Designing an antibody Fv against an Mrr-like N-terminal domain

The target is a Verrucomicrobiota protein containing a restriction system Mrr-like N-terminal domain, and the sequence here may cover just one domain. The site spans helices, strands and their connecting loops. All structures and binding changes below are a computational model's predictions, not experimental observations.

Target sequence: MTTLHIDSLVALGAAGDFGLPLDTLLADLRRGRHRSLAQPQCEKALRDLADRSLAAPYESELGVARWRITARGRSALAEEGVG

Starting Fv: VH: DVQLQESGPSLVKPSQTLSLTCSVTGDLVDLELWSWIRKFPGNRLEYMGFVDDNGKTYYNPSLKSRISITRDTSKNQYYLDLNSVTTEDTATYYCANFLRGYWGQGTLVTVSA VL: DIVLTQSPATLSVTPGNSVSLSCRASQSIQFLLHWYQQKSHESPRLLIKYATTLASGIPSRFSGSGSGTDFTLSINSVETEDFGMYFCQQLYGANMTFGGGTKLEIK

A model of the two together, with the target as the first chain:
């Protein structure tokens, strides 16, 4: 996993069961060490995580997809030594 | 590989509850986002809902008053209950994992007096 | 609800020719679109994940493109096994709706 993948999973993990929409995740990552992150790069990171079943989009009653870390994603963070 | 198999009655009378079981076997490392989908005569697919790895459910708003999706993680089984069925509920019912693209074989349920 | 409009409804093609199938969303769904194939009496088969990612075991003659509202499934050099129904599904909204399908048939 890249630094962007790890930081994305950490941000999603902090959001818990509520998850984060793409725009909020992008903003959170930009406030950290990914100041110049563009939306296409964030989308690619989410696609990579979803392909590995580490994060998933899920339904929102507000009609906006929210991203959430999976149980497998939490295990992957633990293997990276991220708490 | 993961295998999904739907089971339950093929004929249900109007006003009864349609109850189906999805049995999941194989490599079970992926424990989230198991869904039910149905295909009507005429090739129309309808998403019904899913259950996540915490047991929380998410339903198609048009079915919300009549649908229940539950799971038994000790058996790797996922259940669909659809209350108060009518002939318009006649369809082929599938369980599926939409993240990985696994689908069961489908089971035709006919609602008829 | 997010409406997915697939066109054309039926596409007749001679094997060996290439085709493109359209799926248009009533609002932006970003990249959250899957493509499926379903042959008669079979379960749907996932072809393309998240608009552009080829699913495992799917031949490379299939490809997906697009984002936002306009999406395309392309089949390069159609084979006889490719005839059947094709559906798109969005994973963006609360109700993960399907398109009405495109029937790919032999000309």
């Amino acid at each position: 996993m890249t630094t962007l993948h790890i930081d994305s999973l950490v941000a999603l993990g902090a959001a818990g069961d509520f998850g984060l929409p793409l725009d909020t995740l992008l903003a959170d990552l930009r406030r950290g060490r990914h100041r110049s992150l563009a939306q296409p790069q964030c989308e690619k990171a989410l696609r990579d995580l979803a392909d590995r079943s580490l994060a998933a989009p899920y339904e929102s009653e507000l009609g906006v997809a929210r991203w959430r870390i999976t149980a497998r994603g939490r295990s992957a963070l633990a293997e990276e030594g991220v708490g | 590989d993961v295998q999904l198999q739907e089971s339950g009655p093929s004929l249900v009378k109007p006003s009864q509850t349609l109850s189906l079981t999805c049995s999941v076997t194989g490599d079970l490392v992926d424990l989230e986002l198991w869904s039910w989908i149905r295909k009507f005569p005429g090739n129309r697919l309808e998403y019904m809902g899913f259950v996540d790895d915490n047991g929380k459910t998410y339903y198609n708003p048009s079915l919300k008053s009549r649908i229940s999706i539950t799971r038994d993680t000790s058996k790797n089984q996922y259940y669909l209950d659809l209350n108060s069925v009518t002939t318009e509920d006649t369809a082929t019912y599938y369980c599926a994992n939409f993240l990985r693209g696994y689908w069961g074989q489908g089971t035709l349920v006919t609602v008829s007096a | 609800d997010i409406v997915l409009t697939q066109s054309p409804a039926t596409l007749s093609v001679t094997p060996g020719n290439s085709v493109s199938l359209s799926c248009r969303a009533s609002q932006s769904i970003q990249f959250l679109l899957h493509w499926y194939q379903q042959k008669s009496h079979e379960s749907p088969r996932l072809l393309i994940k998240y608009a552009t990612t080829l699913a495992s075991g799917i031949p490379s003659r299939f490809s997906g493109s697009g984002s936002g509202t306009d999406f395309t499934l392309s089949i390069n050099s159609v084979e006889t096994e490719d005839f059947g129904m094709y559906f798109c599904q969005q994973l963006y909204g609360a109700n993960m709706t399907f398109g009405g399908g495109t029937k790919l048939e032999i000309k």

Numbering runs sequentially along each chain rather than following an antibody scheme. Initially, the light chain meets the target around Arg47, Pro57 and Trp67, while the heavy chain lies near the target's Tyr58, Glu59, Arg68 and Arg72. Each candidate is compared with the baseline, meaning the best design so far.

If light L32D is made, binding is likely to be far poorer. Leu32, in CDR-L1, rests against the target's Pro57 and Trp67, and with aspartate the model cannot place the antibody reliably. These nonpolar rings probably offer a charged group nothing in return for the water it must shed.

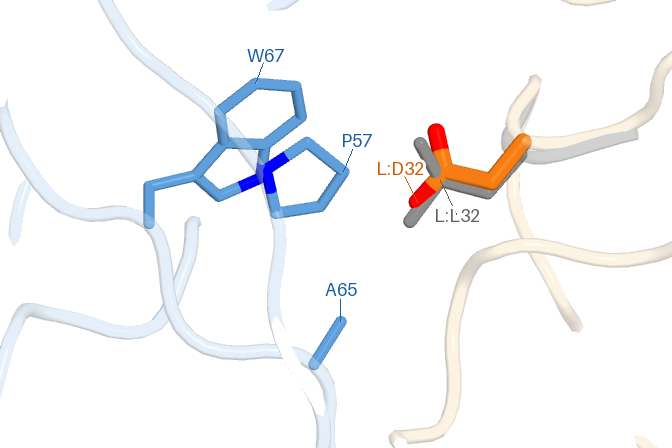
Light L32D overlaid on the earlier pose near target Pro57, Ala65 and Trp67, with the old side chain gray, the new one orange and target residues blue. In every panel, a dashed line is a polar contact in that particular model; the text goes by what most predictions agree on, which may be fewer bonds.

Swapped into the baseline, heavy E32K impairs predicted binding. Glu32, in CDR-H1, lies against the target's Thr70, whereas the lysine candidate has no dependable binding mode. Reversing the charge may be unwelcome in a region that includes the target's Arg68 and Arg72.

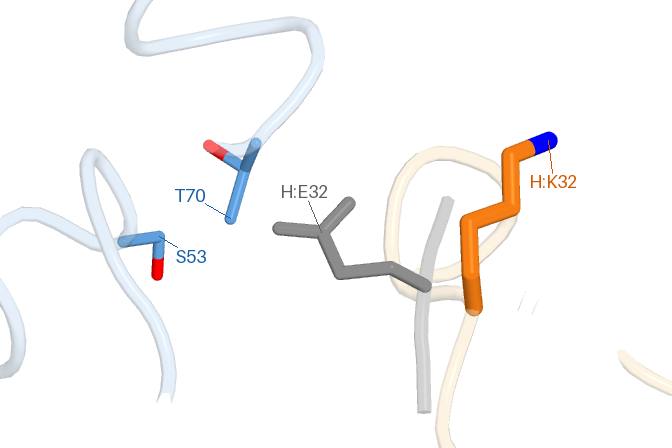
Heavy E32K with target Ser53 and Thr70.

For light F31Y, the predicted call is far worse. Phe31, in CDR-L1, fits against the target's Glu43, Arg47 and Trp67. Tyrosine adds only a hydroxyl, yet the docking becomes uncertain. The ring tip may have no room for that group, or no hydrogen-bond partner for it.

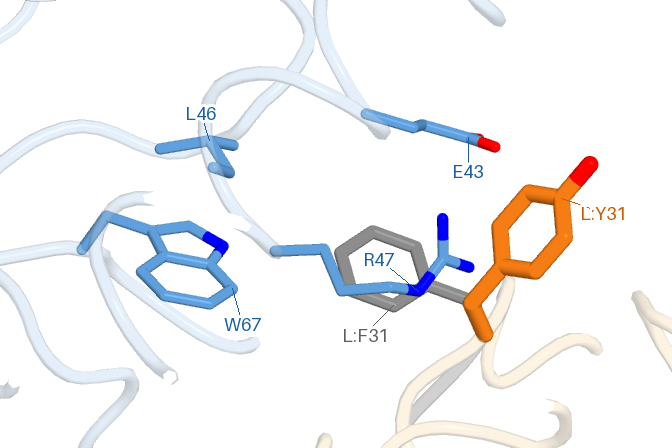
Light F31Y overlaid on the earlier pose near target Glu43, Leu46, Arg47 and Trp67.

Carrying light Q30E, the modelled complex appears more stable than the baseline. Gln30, in CDR-L1, only grazes the target's Leu22 and Glu43, while glutamate settles against Leu22 and the whole antibody shifts. Heavy Asp27 gains a salt bridge to target Arg72, and heavy Asp30 meets target Thr70 and hydrogen-bonds to the Ala71 backbone. In exchange, heavy Asp52 and Asp53 lose their salt bridges to target Arg68, and heavy Asn54 its hydrogen bond to target Asp17. The benefit may come from this repositioning, since a leucine is no natural partner for a new charge. This becomes the baseline.

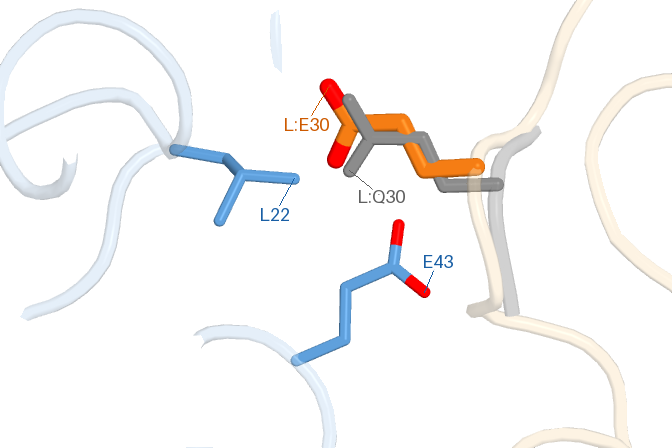
Light Q30E with target Leu22 and Glu43.

Light G93D with light M96R seems to help predicted binding. In CDR-L3, Gly93 hardly reaches the target's Glu59, whereas Asp93 leans on target Leu62. Met96 has no persistent contact in the shifted pose, and Arg96 just brushes Glu59, whose charge could suit it. Light Tyr50 also regains contact with target Pro57. Neither replacement can be credited alone, and both are kept.

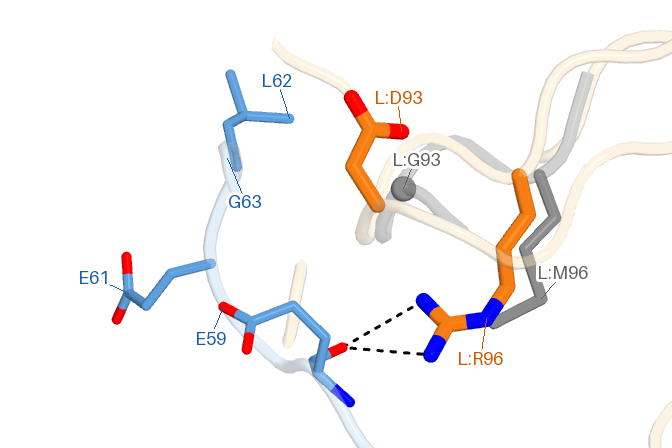
Light G93D and M96R with target Glu59, Glu61, Leu62 and Gly63.

If heavy L99M and light E30L, N95D and R96F are made together, binding is likely to be far poorer. Beforehand, light Glu30 sits against target Leu22, while heavy Leu99, light Asn95 and light Arg96 only skim the target's Ala56, Leu62 and Glu59, respectively. Afterward, no trustworthy pose emerges. The set removes residues from both earlier gains and makes CDR-L3 more negative near an acidic stretch of the target, but the cause cannot be singled out.

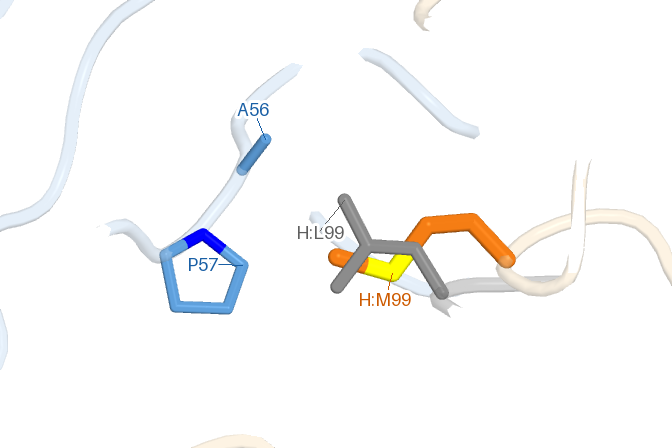
Heavy L99M with target Ala56 and Pro57.

Introduced into the baseline together, heavy L99I and R100K with light T53D and L54R boost predicted binding. In CDR-H3, Ile99 sits firmly against target Ala56, which leucine only grazed. Arg100 was near the like-charged target Arg72, whereas Lys100 hydrogen-bonds to target Ser53. In CDR-L2, Thr53 scarcely met the target's Arg47 and Asp51, while Asp53 lies against Arg47 at the price of approaching Asp51's negative charge. Light position 54 has no lasting contact either way. Closer packing and less repulsion in CDR-H3 are plausible contributors, and all four replacements go forward.

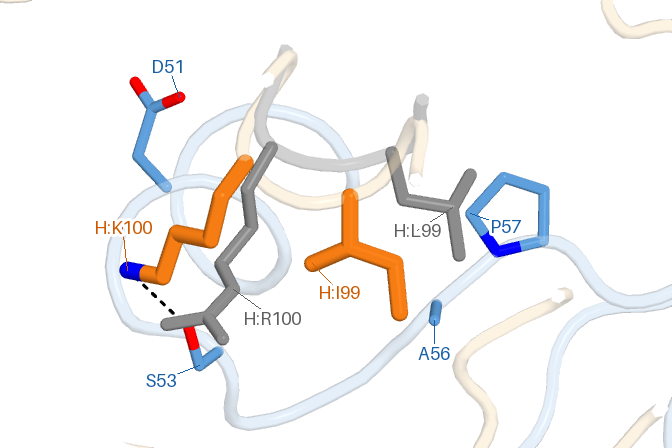
Heavy L99I and R100K with target Asp51, Ser53, Ala56 and Pro57.

For heavy L33Y with light N95P, the predicted call is far worse. Leu33, in CDR-H1, contacts target Tyr58. Tyrosine keeps that contact, adds a hydrogen bond to it and reaches target Ala56 and Thr70. Light position 95 stays clear of the target, though light Asp93 gains contact with target Gly63 and light Arg96 bonds to the target's Pro57 backbone. These added contacts do not explain the loss. The larger ring may crowd the interface, or proline may distort CDR-L3.

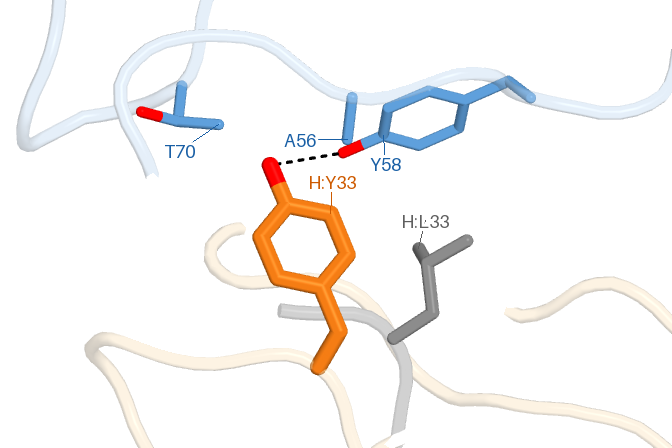
Heavy L33Y with target Ala56, Tyr58 and Thr70, the old binder overlaid on the new pose.

Carrying heavy D30S, the modelled complex appears about as stable as the baseline. Asp30, in CDR-H1, touches the target's Thr70 and Ala71 and hydrogen-bonds to the Ala71 backbone, while serine holds no regular contact. Those interactions therefore look dispensable, perhaps because water serves equally well there. The baseline keeps aspartate.

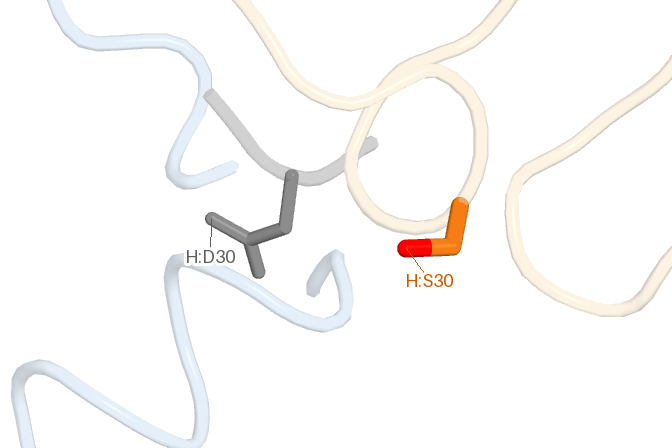
Heavy D30S, the old binder overlaid on the new pose, with no target residue close enough to draw.

Combining heavy D30N, L31F and F50I with light F31M seems to hurt predicted binding badly. Heavy Asn30 gives up the aspartate's contacts, and heavy position 31 trades the target's Ala56, Arg68 and Thr70 for Ala71 and Arg72. Heavy Ile50 loses the phenylalanine's faint touch on target Glu59. Light Phe31 covered the target's Glu43, Leu46, Arg47 and Trp67, but methionine retains only Glu43. Heavy Ile99 also leaves target Ala56, although light Arg96 bonds to the target's Pro57 backbone. Losing the light-chain ring is a reasonable suspect, but it is not isolated here.

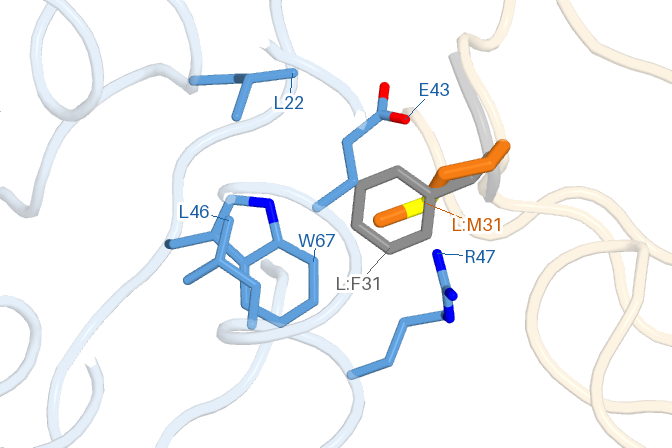
Light F31M with target Leu22, Glu43, Leu46, Arg47 and Trp67.

If heavy L28S is made, binding is likely to be better. Leu28, in CDR-H1, only brushes target Arg72, and serine makes no stable contact. The gains appear elsewhere, as hydrogen bonds from heavy Tyr58 to target Arg68 and from light Arg96 to the target's Pro57 backbone. The effect is presumably indirect, with a small polar residue letting the loop settle differently. This is the new baseline.

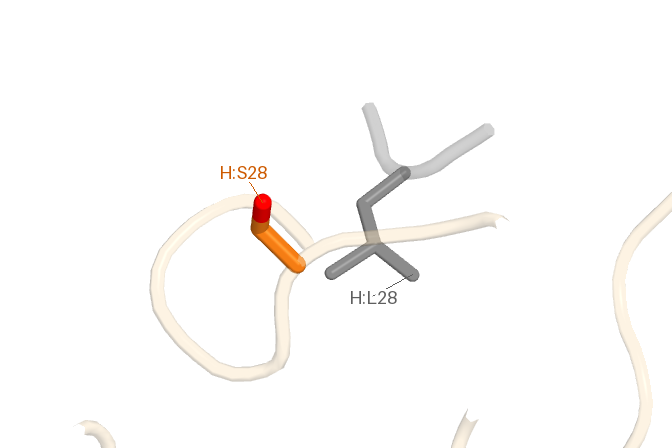
Heavy L28S, the old binder overlaid on the new pose, with no target residue near enough to show.

Swapped into the baseline, heavy I99L impairs predicted binding. Ile99 now nestles against the target's Ala50, Ser53 and Ala56. Leucine keeps the latter two but misses Ala50, and heavy Tyr58 comes away from target Glu59. Because the side chains are isomers, this reversal suggests that shape matters, with isoleucine's branch near the backbone fitting these small residues better.

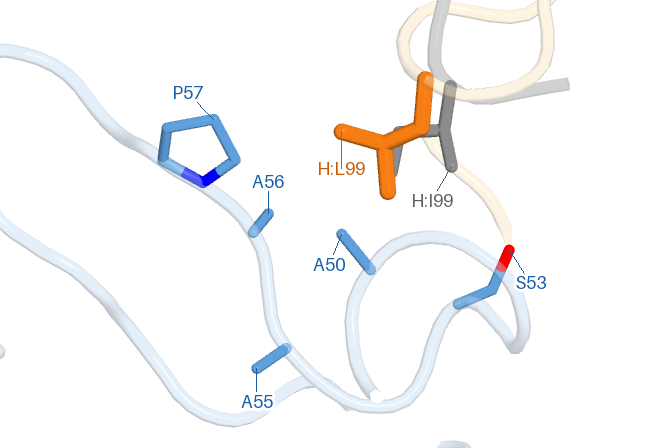
Heavy I99L with target Ala50, Ser53, Ala55, Ala56 and Pro57.

For heavy E32N, the predicted call is far worse. In this baseline, Glu32 hydrogen-bonds to target Ser53 and lies along target Arg72, forming a salt bridge. The shorter, neutral asparagine keeps only the Ser53 bond. Heavy Tyr58 also loses target Glu59 and Arg68, and new links from heavy Asn54 and Lys56 to target Asp17 do not compensate. Together with the lysine result, this points to a need for negative charge, and probably reach.

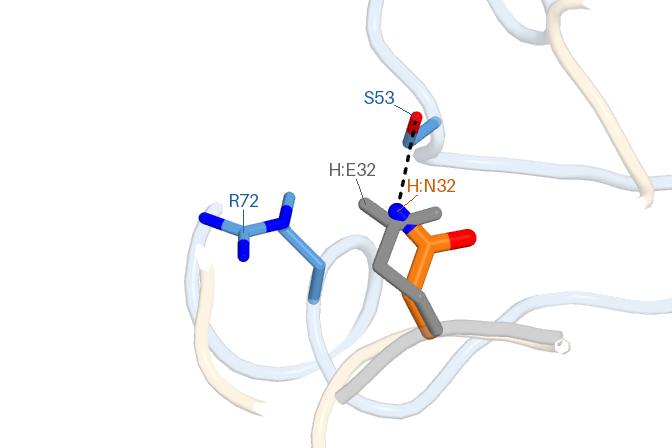
Heavy E32N with target Ser53 and Arg72.

Carrying heavy D27Y and F50K with light T52I and R96W, the modelled complex appears far less stable than the baseline. Heavy Tyr27 forfeits the salt bridge to target Arg72, heavy Lys50 loses a glancing contact with target Tyr58, and light Trp96 drops the bond to the target's Pro57 backbone. Heavy Leu31 and Glu32 also lose packing on target Arg72, and Glu32 its bond to target Ser53. Light position 52, previously uninvolved, now meets target Arg47, heavy Ile99 reaches target Pro57, and heavy Asp53 and Lys56 pair with target Arg68 and Glu61, respectively. The weakened hold on Arg72 may outweigh these additions, though the blame cannot be divided.

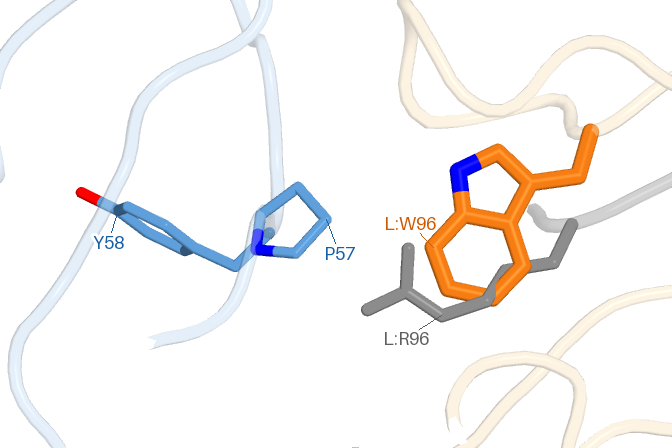
Light R96W with target Pro57 and Tyr58.

Heavy D53Y seems to hurt predicted binding severely. Asp53, in CDR-H2, tucks against target Ala71 and hydrogen-bonds to its backbone and to target Tyr58. With tyrosine, the model finds no convincing arrangement. A bulky ring probably cannot occupy this small polar niche or reproduce its bonds.

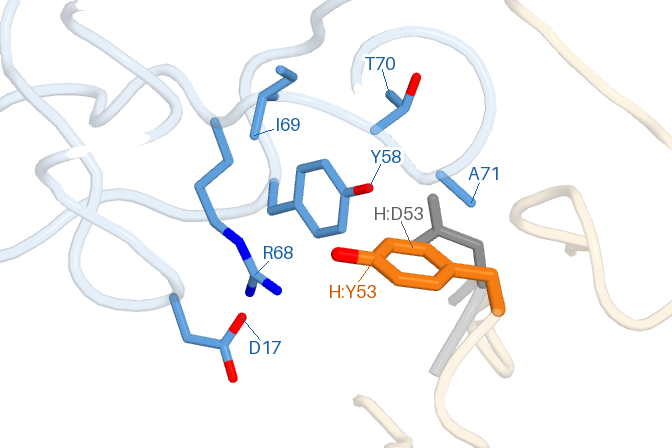
Heavy D53Y overlaid on the earlier pose near target Asp17, Tyr58, Arg68, Ile69, Thr70 and Ala71.

If light R96Y is made, binding is likely to be far poorer. Arginine's bond to the target's Pro57 backbone gives way to tyrosine lying against target Glu59 and bonding to its backbone. Heavy Leu33, Tyr58 and Lys100 gain contacts with the target's Ala56, Tyr58 and Ser53, respectively. However, heavy Asp53 loses packing on target Ala71, and light Tyr92 its bond to the target's Ala65 backbone. The ring may nudge CDR-L3 out of place, while also removing a positive charge near Glu59.

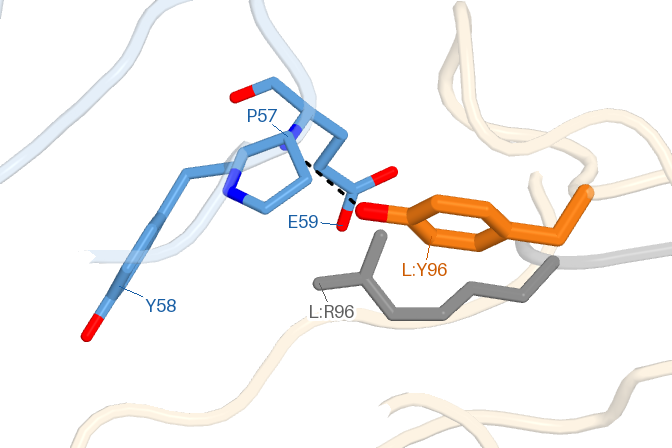
Light R96Y with target Pro57, Tyr58 and Glu59.

The best design overall is the heavy L28S candidate, which also carries heavy L99I and R100K and light Q30E, T53D, L54R, G93D and M96R. It is predicted to bind far better than the start, with a confidently modelled interface.

Final Fv: VH: DVQLQESGPSLVKPSQTLSLTCSVTGDSVDLELWSWIRKFPGNRLEYMGFVDDNGKTYYNPSLKSRISITRDTSKNQYYLDLNSVTTEDTATYYCANFIKGYWGQGTLVTVSA VL: DIVLTQSPATLSVTPGNSVSLSCRASQSIEFLLHWYQQKSHESPRLLIKYATDRASGIPSRFSGSGSGTDFTLSINSVETEDFGMYFCQQLYDANRTFGGGTKLEIK

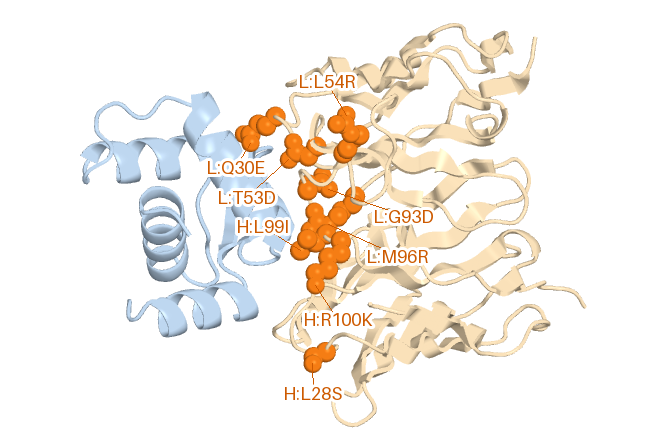
The final complex, with the target pale blue, the binder pale orange and side chains that differ from the start as orange spheres.

The predictions favor a binder that covers the target's Trp67 with nonpolar side chains, using light Phe31 toward Arg47 and light Leu32 toward Pro57. They favor isoleucine at heavy 99 against target Ala50, Ser53 and Ala56, glutamate at heavy 32 for target Arg72, and compact aspartate at heavy 53 between target Tyr58 and Ala71. At light 96, near the target's Pro57 backbone and Glu59, arginine is preferred to an aromatic ring. Light Glu30 and heavy Ser28 appear to help indirectly, while heavy 30 tolerates serine. Heavy Asp27 pairs with target Arg72, light Lys49 with target Asp51 and light Tyr92 with the target's Ala65 backbone, though none is tested alone.

The predictions argue against a charge at light 32, a hydroxyl on the light 31 ring, loss of the acid at heavy 32, and aromatic bulk at heavy 53 or light 96. They also caution against judging a replacement by its new contacts alone, since several candidates gain contacts and still fare much worse.